Researcher: This site on a gammaproteobacterial 6-phospho-beta-glucosidase mixes greasy side chains with charged ones, beside a strand offering backbone hydrogen bonds. How does a 91-residue minibinder accommodate all three?

The target is: MGFKCFRTSIAWTRIFPQGDETQPNEEGLKFYDDMFDELLKYNIEPVITLSHFEMPLHLVQQYGGWTNRKVVDFFVALRRSGLRAL

The starting binder is: GPYNIYDSEGYELHMQITIPIEVKGRFIDVIAYLKNGKAVIDAIVRDDKGEIVEELRIDLGMKVKNDAQEMKVFKRLVKVSDELYKKYANQ

Backbone model:
């Protein structure tokens, strides 16, 4: 009896390099699509998380990080984009 | 720290990717990472007592500066993982 899985988090900056873009980076979404296609080819279960600790530098420098409500909104946009890729 | 930091060249300076496998009493961690800026794959196989029964290292000798290079390392990591799974699944 055995199993294989791959645990990773979605890199915020791959989808939104600066964090405040209005559209996700399509090449970043494709990277994860290709990753999942490879895993499924070998019957490896993807286990995906979103980490709020991997904030783009631009959001820290321009908005002050998590204490700014706009940054929460940008994280919500990441979550919605990540759900579409997954 | 709690942030991914990219240098002025736009690439993340740290990469570590792990595939854990459990098969027939073997616990296998297959790990891709950068050593001196070049990709390496390590695998460690432990038995149900936690003792190491196999180790391997593959020095890929390639830099990882973009998504295409990262994907090449990832595909190799998956292939090594599948080979180790099959090896121990057939014992």
């Amino acid at each position: 009896m055995g199993f294989k899985c791959f645990r990773t988090s979605i890199a915020w900056t791959r989808i939104f390099p600066q964090g405040d873009e209005t559209q996700p980076n399509e090449e970043g979404l494709k990277f994860y699509d290709d990753m999942f296609d490879e895993l499924l080819k070998y019957n490896i279960e993807p286990v995906i998380t979103l980490s709020h600790f991997e904030m783009p530098l631009h959001l820290v420098q321009q908005y002050g990080g998590w204490t700014n409500r706009k940054v929460v909104d940008f994280f919500v946009a990441l979550r919605r984009s990540g759900l579409r890729a997954l | 720290g709690p942030y991914n930091i990219y240098d002025s060249e736009g690439y993340e300076l740290h990469m570590q990717i792990t595939i854990p496998i459990e098969v027939k009493g073997r616990f296998i961690d297959v790990i891709a990472y950068l050593k001196n800026g070049k990709a390496v794959i390590d695998a460690i196989v432990r038995d149900d007592k936690g003792e190491i029964v196999e180790e391997l290292r593959i020095d890929l000798g390639m830099k990882v500066k973009n998504d295409a290079q990262e994907m090449k390392v990832f595909k190799r990591l998956v292939k090594v993982s599948d080979e180790l799974y099959k090896k121990y699944a057939n014992q």

Modeller: Its first strand runs along target Phe3 to Phe6, while its helix covers target Phe31, Met35, Leu39 and Tyr42 and forms salt bridges with Arg14 and Lys4. Every structure and outcome here comes from computation, with nothing measured.

Researcher: Were the binder to carry Phe74→Met, how would it fare?

Modeller: Likely on par with the start, which remains the parent, the best design so far. In the binder's helix, methionine keeps phenylalanine's contacts with target Phe6, Met35 and Glu38 but loses Leu39, while binder Val78 gains target Ile44. A flexible hydrophobic chain seems an adequate substitute.

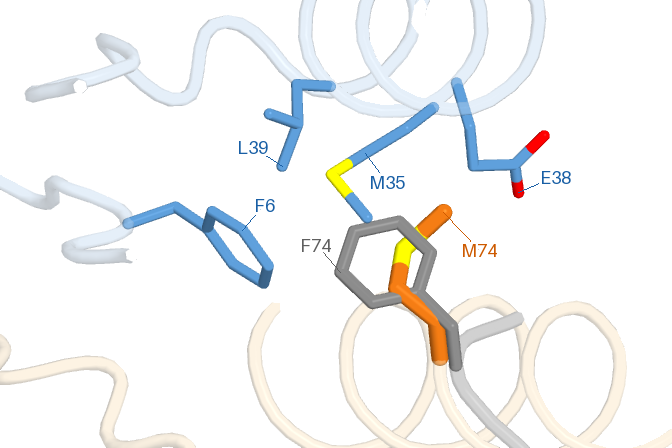
Phe74→Met, with the old side chain gray, the new one orange, and target Phe6, Met35, Glu38 and Leu39 blue. These views use one predicted model apiece and draw its polar contacts as dashes; the discussion ignores those that don't recur across predictions.

Researcher: Does Pro2→Tyr improve binding, or is it a liability?

Modeller: Neither; it is predicted to be neutral and is not kept. The loop proline only grazes target Glu54, and tyrosine rests against it more fully, to no apparent benefit.

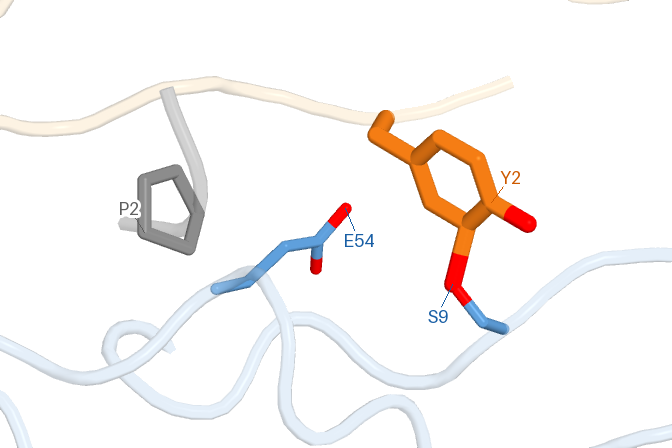
Pro2→Tyr near target Ser9 and Glu54, with the old binder laid onto the new pose.

Researcher: Is Glu22→Lys/Val78→Lys better, worse or the same as the parent?

Modeller: Far worse, by prediction. In the parent, Glu22 pairs its backbone with target Phe3, and Val78 touches target Glu38 and Tyr42. The mutant cannot be placed reliably. A charge at the packed position 78 may be costly, but neither substitution is isolated.

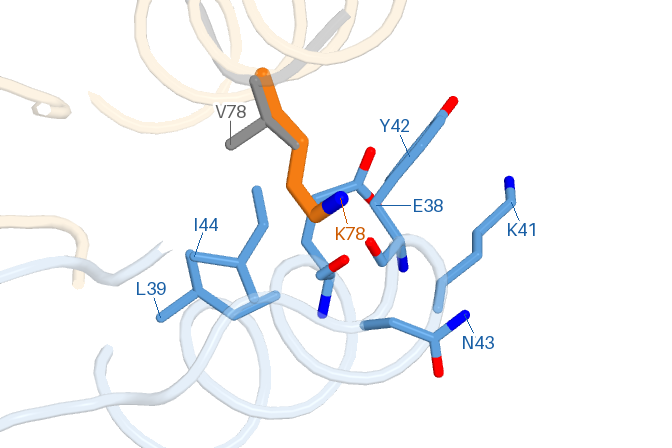
Val78→Lys near target Glu38, Tyr42 and Ile44, with the mutant laid onto the parent's pose.

Researcher: How would the binder fare with Glu70→Met/Phe74→Leu?

Modeller: Likely worse. The parent's Glu70 forms a salt bridge with target Arg14 and touches Phe31. Methionine cannot supply that charge, and leucine may fill less of the space around position 74. With no dependable pose, both explanations are conjecture.

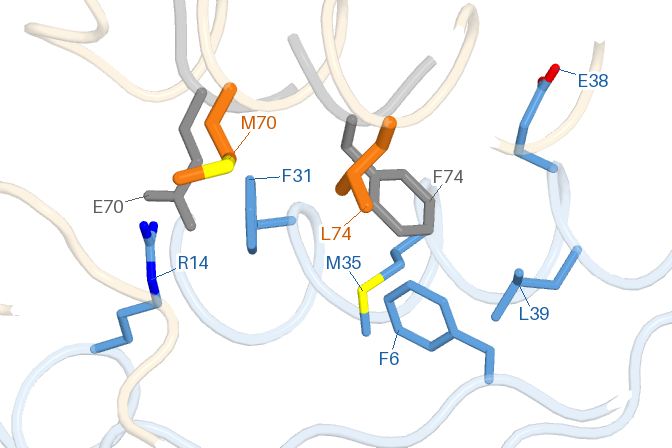
Glu70→Met/Phe74→Leu with target Phe6, Arg14, Phe31 and Met35.

Researcher: Does Lys75→Asp/Tyr85→Gln help or hurt?

Modeller: It is predicted to hurt badly. In the parent's helix, Lys75 lies against target Glu38 and Tyr85 against target Lys4. Both replacements offer less packing surface, but the mutant's placement is too uncertain to say what fails.

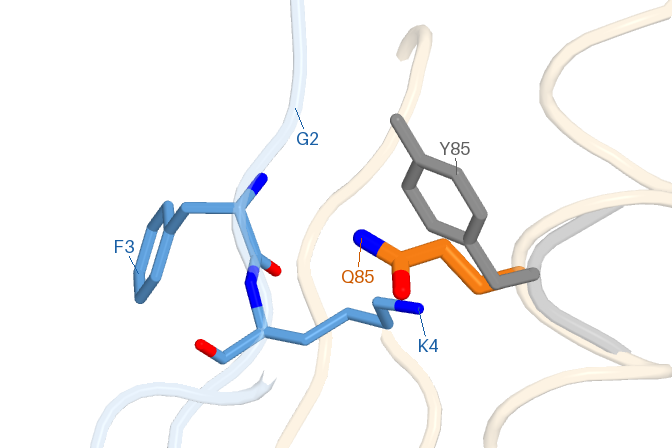
Tyr85→Gln near target Gly2, Phe3 and Lys4, with the mutant laid onto the parent's pose.

Researcher: Is Leu13→Gln/Lys75→Tyr better, worse or the same?

Modeller: Better in the predictions, and it becomes the parent. Loop position 13 has no consistent target contact with either residue. Tyr75 meets target Glu38 as lysine did, perhaps with a broader surface. Binder Pro20 gains a backbone hydrogen bond with target Cys5 and Val78 reaches target Ile44, while Met71 leaves target Asp34. Neither substitution can take sole credit.

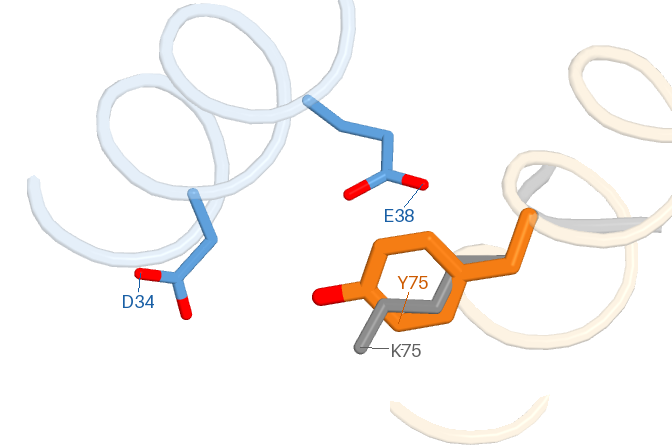
Lys75→Tyr beside target Asp34 and Glu38.

Researcher: Were this parent to carry Tyr85→Trp, how would it fare?

Modeller: Likely worse. Both rings touch target Gly2 and Lys4, but tryptophan loses the hydrogen bond that tyrosine now makes to the Gly2 backbone. Binder Ile19 also loses target Ile44. The larger ring may fit this end of the interface less well.

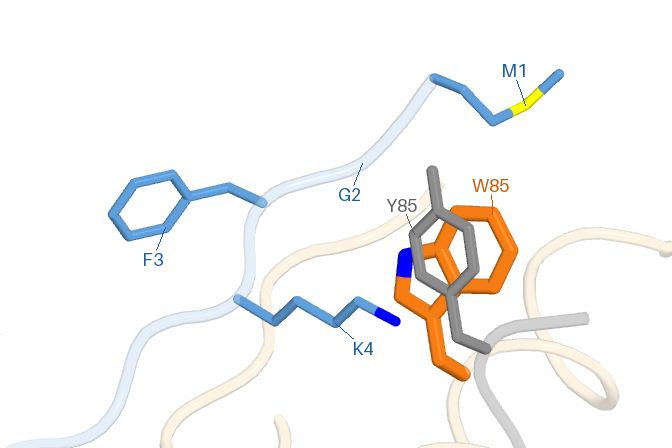
Tyr85→Trp beside target Met1, Gly2, Phe3 and Lys4.

Researcher: Does Ile17→Met improve binding, or is it a liability?

Modeller: It greatly improves predicted binding and is carried forward. Either side chain sits on target Phe6 from the binder's strand, and binder Ile19 and Val78 both lose target Ile44. These contacts do not explain the gain.

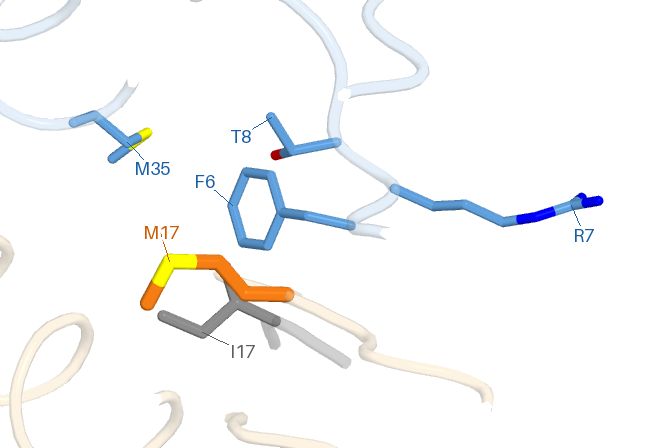
Ile17→Met with target Phe6, Arg7, Thr8 and Met35.

Researcher: Where does Phe74→His rank against the new parent?

Modeller: Far worse, as modelled. Histidine keeps the contacts with target Phe6, Met35, Glu38 and Leu39 and adds a hydrogen bond to the Met35 backbone. The binder's early loop also gains target Phe53, Glu54 and Leu57. The cost of taking a polar ring out of water probably outweighs these additions.

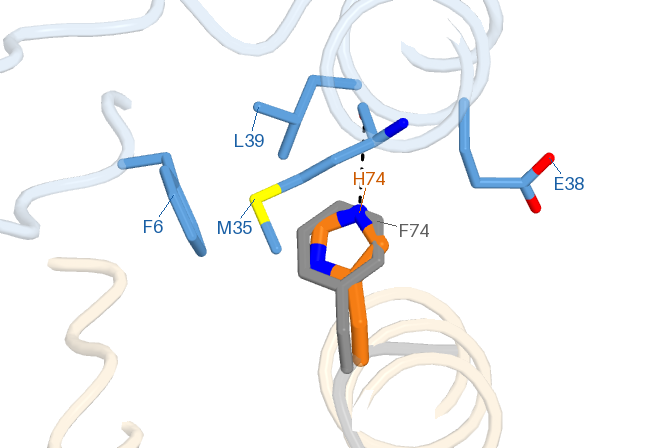
Phe74→His among target Phe6, Met35, Glu38 and Leu39.

Researcher: How would Met17→Leu fare?

Modeller: Likely level with the parent, so methionine stays. Leucine also rests on target Phe6, which suggests that the contact has no special need for sulfur.

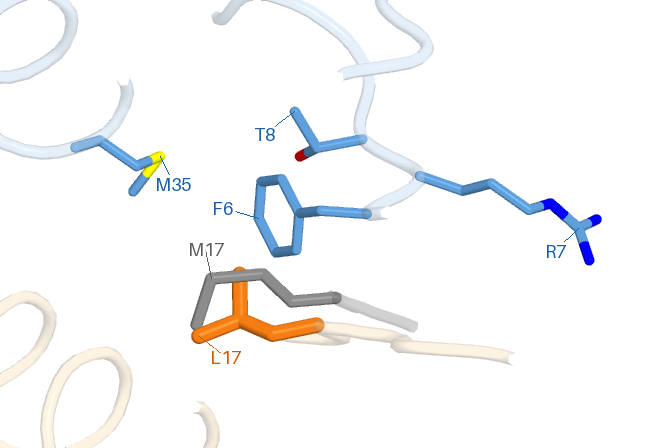
Met17→Leu with target Phe6, Arg7, Thr8 and Met35.

Researcher: Is Pro20→Phe/Asp67→Ile an asset or a liability?

Modeller: A predicted liability. Phe20 keeps the backbone bond to target Cys5 but trades contact with Arg7 for Phe3. In the helix, Ile67 keeps target Phe31 and adds Glu27, but gives up aspartate's salt bridge to Arg14. Binder Val23 and Tyr85 also leave target Gly2. The missing charge pair is a plausible cause, though not isolated here.

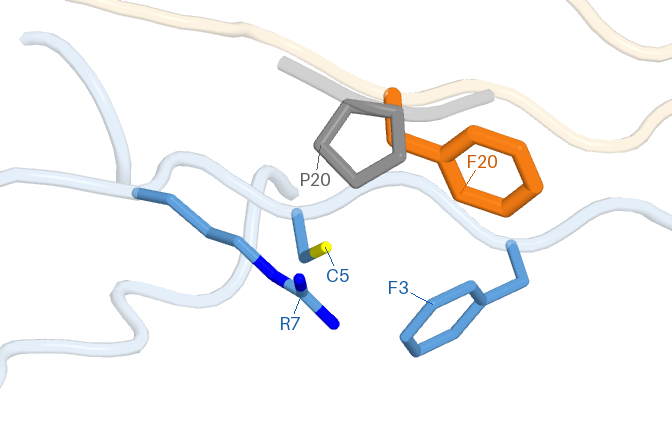
Pro20→Phe beside target Phe3, Cys5 and Arg7.

Researcher: Is Ile19→Ala/Phe74→Leu/Leu77→Ile/Asp82→Tyr better, worse or the same?

Modeller: Far worse, by prediction. The parent's Ile19, Phe74 and Leu77 converge on target Phe6, while Asp82 touches target Tyr42. Trimming and reshaping that hydrophobic cluster could loosen it, but no trustworthy pose emerges to confirm this.

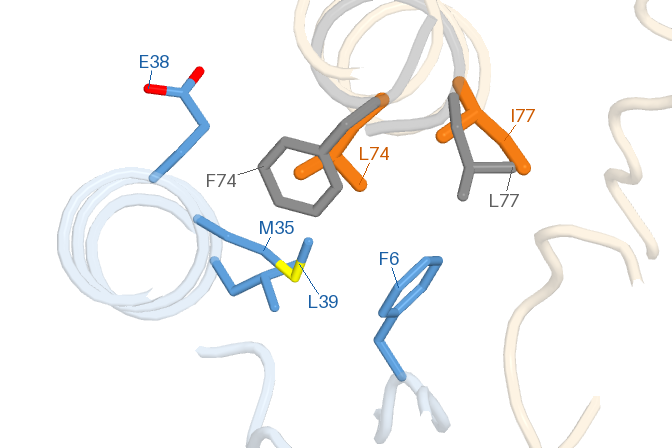
Phe74→Leu/Leu77→Ile with target Phe6, Met35, Glu38 and Leu39.

Researcher: Were the binder to carry Gln13→Tyr/Ile19→Trp/Val78→Met/Tyr85→Trp, how would it do?

Modeller: Likely far worse. Position 13 stays disengaged, Trp19 moves from target Phe6 to Cys5, and Met78 adds target Met1 and Leu39. Trp85 trades target Lys4 for Met1 and loses the Gly2 hydrogen bond. The binder shifts, losing backbone bonds from its Thr18 and Pro20 and forming others through His14 and Gln16. The combined bulk may push the strands out of register.

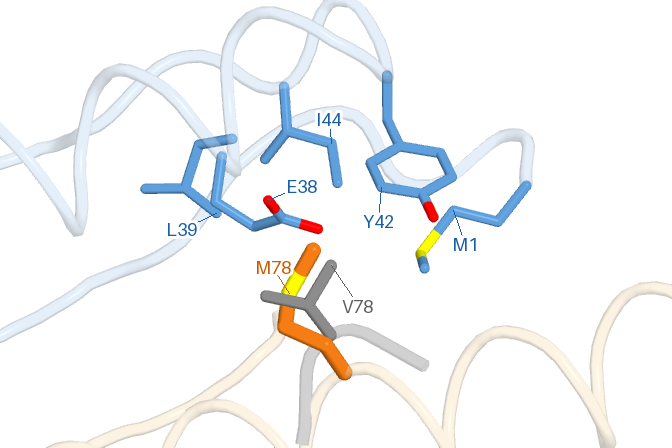
Val78→Met among target Met1, Glu38, Leu39 and Tyr42.

Researcher: Does Phe74→Gln strengthen binding or weaken it?

Modeller: It is expected to weaken it severely. Phenylalanine nestles among target Phe6, Met35 and Leu39, whereas the mutant has no reliable placement. Since similarly sized methionine is tolerated in the starting binder, polarity is the likely problem.

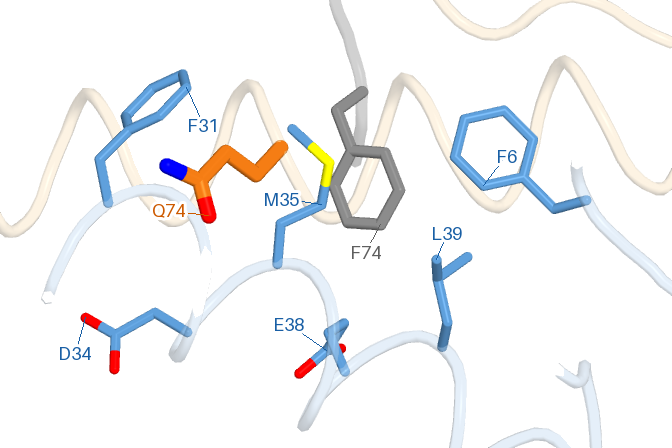
Phe74→Gln with target Phe6, Phe31, Met35 and Leu39.

Researcher: Is Gln13→Arg/Thr18→Asp/Pro20→Ser/Asp82→Gln better, worse or the same?

Modeller: Better, as computed, and all four enter the parent. Strand positions 18 and 20 keep their backbone bonds, while Asp18 adds a salt bridge to target Arg7 and Ser20 hydrogen-bonds to that arginine, where proline only touched it. Gln82 stays on target Tyr42 and adds a hydrogen bond to Lys4. Binder Gln16 and Glu22 gain contacts with target Thr8 and Phe3, respectively. Together these seem to outweigh losing target Gly2 and bringing the previously disengaged position 13, now positive, near target Arg14.

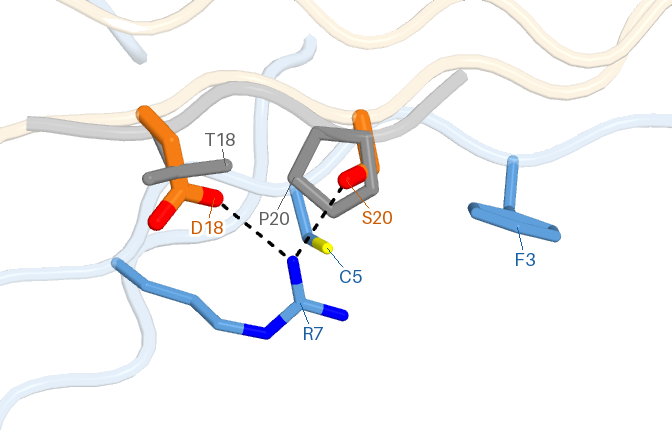
Thr18→Asp/Pro20→Ser beside target Phe3, Cys5 and Arg7.

Researcher: How would that parent fare with Ile5→Pro/Met17→Ile/Ile19→Ser/Tyr75→Lys?

Modeller: Likely far worse. Loop position 5 loses its faint contact with target Met55 and Leu57. Ile17 and Lys75 retain target Phe6 and Glu38, respectively, but Ser19 leaves Phe6 for Phe3. The binder moves, its Val78 losing target Glu38 and Met71 gaining target Asp34. A small polar residue at 19 may undermine the hydrophobic cluster, though the other substitutions could contribute.

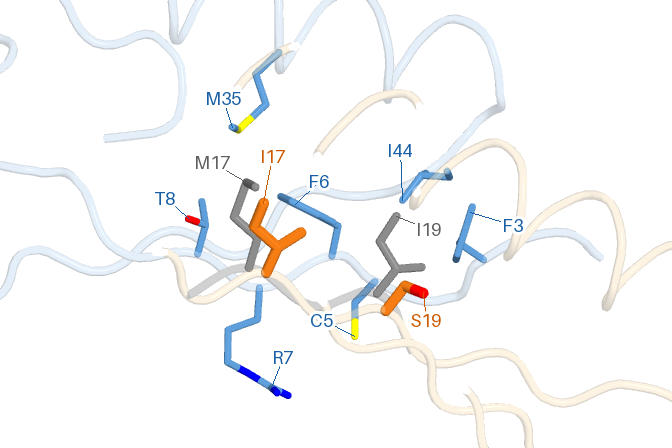
Met17→Ile/Ile19→Ser with target Phe3, Phe6, Met35 and Ile44.

Researcher: Does Ser8→Tyr/Met17→Ile help or hurt?

Modeller: Neither, by prediction, so the parent stands. Tyr8 reaches target Leu57 from a loop position that had no stable contact, and Ile17 stays on target Phe6. Given methionine's earlier advantage, either tyrosine compensates or position 17 matters less in this parent.

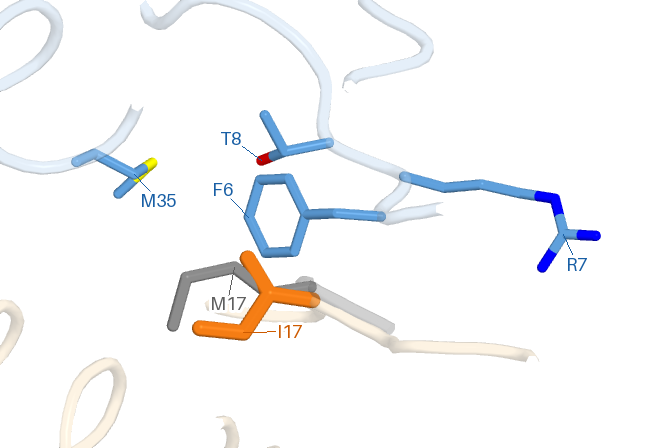
Met17→Ile with target Phe6, Arg7, Thr8 and Met35.

Researcher: Is Asn4→Tyr/Ser8→Arg/Tyr75→Glu/Tyr85→Phe better, worse or the same?

Modeller: About the same, as modelled, and it is not kept. Where asparagine brushed target Glu54, Tyr4 settles against it and makes a backbone bond with Phe53. Arg8 reaches target Pro17, and Phe85 keeps target Lys4, but binder positions 75 and 78 lose target Glu38. Loop gains may offset helix losses.

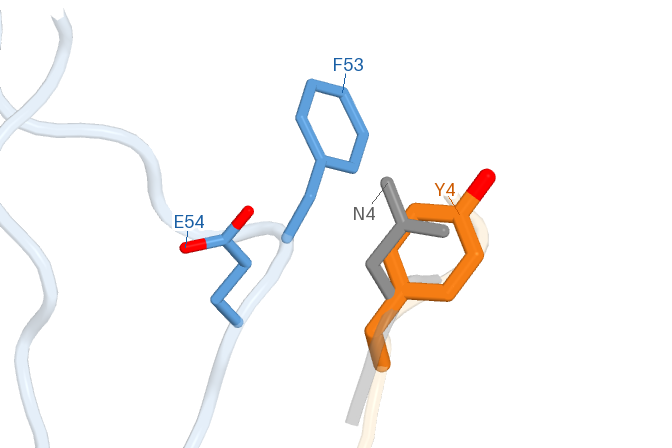
Asn4→Tyr beside target Phe53 and Glu54.

Researcher: Were the binder to carry Asp67→Tyr, how would it fare?

Modeller: Likely worse. Tyrosine still touches target Arg14 and Phe31 and adds Glu27 and Gly28, but the salt bridge disappears. Binder Met71 gains target Asp34, and binder Arg13 no longer sits near target Arg14. The charge pair appears to be worth more than those gains.

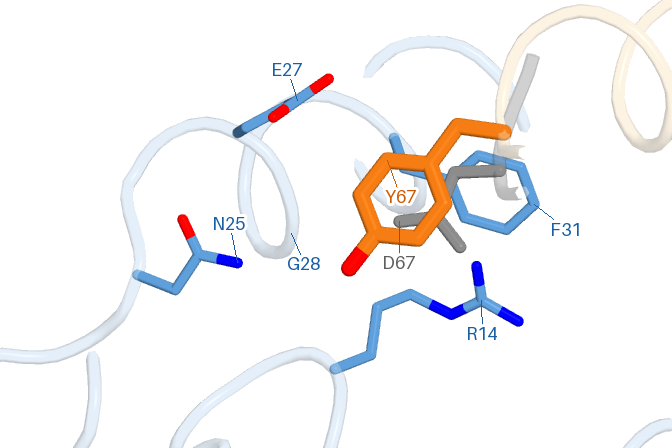
Asp67→Tyr among target Arg14, Glu27, Gly28 and Phe31.

Researcher: Which design ranks best overall?

Modeller: The one carrying Leu13→Arg/Ile17→Met/Thr18→Asp/Pro20→Ser/Lys75→Tyr/Asp82→Gln. It is predicted to be far better than the start, with a confidently modelled interface.

Its sequence is: GPYNIYDSEGYERHMQMDISIEVKGRFIDVIAYLKNGKAVIDAIVRDDKGEIVEELRIDLGMKVKNDAQEMKVFYRLVKVSQELYKKYANQ

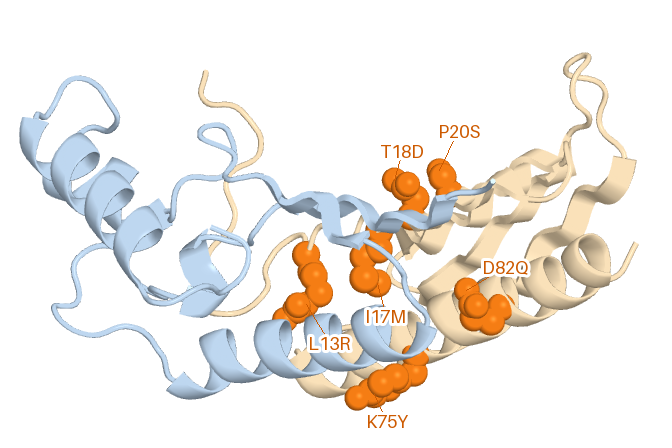
The whole final complex, with the target pale blue, the binder pale orange and side chains that differ from the start as orange spheres.

Researcher: What does this target want from a binder?

Modeller: The predictions favor a hydrophobic cluster around target Phe6, built from binder positions 17, 19, 74 and 77. Methionine or leucine suits 17, and phenylalanine or methionine suits 74. Ile19, Leu77 and nearby Val78 look worth keeping, although the evidence comes only from combined substitutions.

Around that core, they favor backbone pairing through binder positions 18, 20 and 22, and polar partners for the target's positive residues: Asp67 and Glu70 for Arg14, Asp18 and Ser20 for Arg7, and Gln82 for Lys4. Tyrosine serves at 75 and 85, with some latitude at both.

They disfavor polar side chains at 74, tryptophan at 85, and trading the charge at 67 for bulk. Extra contacts from the binder's early loop bring no clear benefit, so matching the chemistry of the core and its rim appears to matter more than touching more of the target.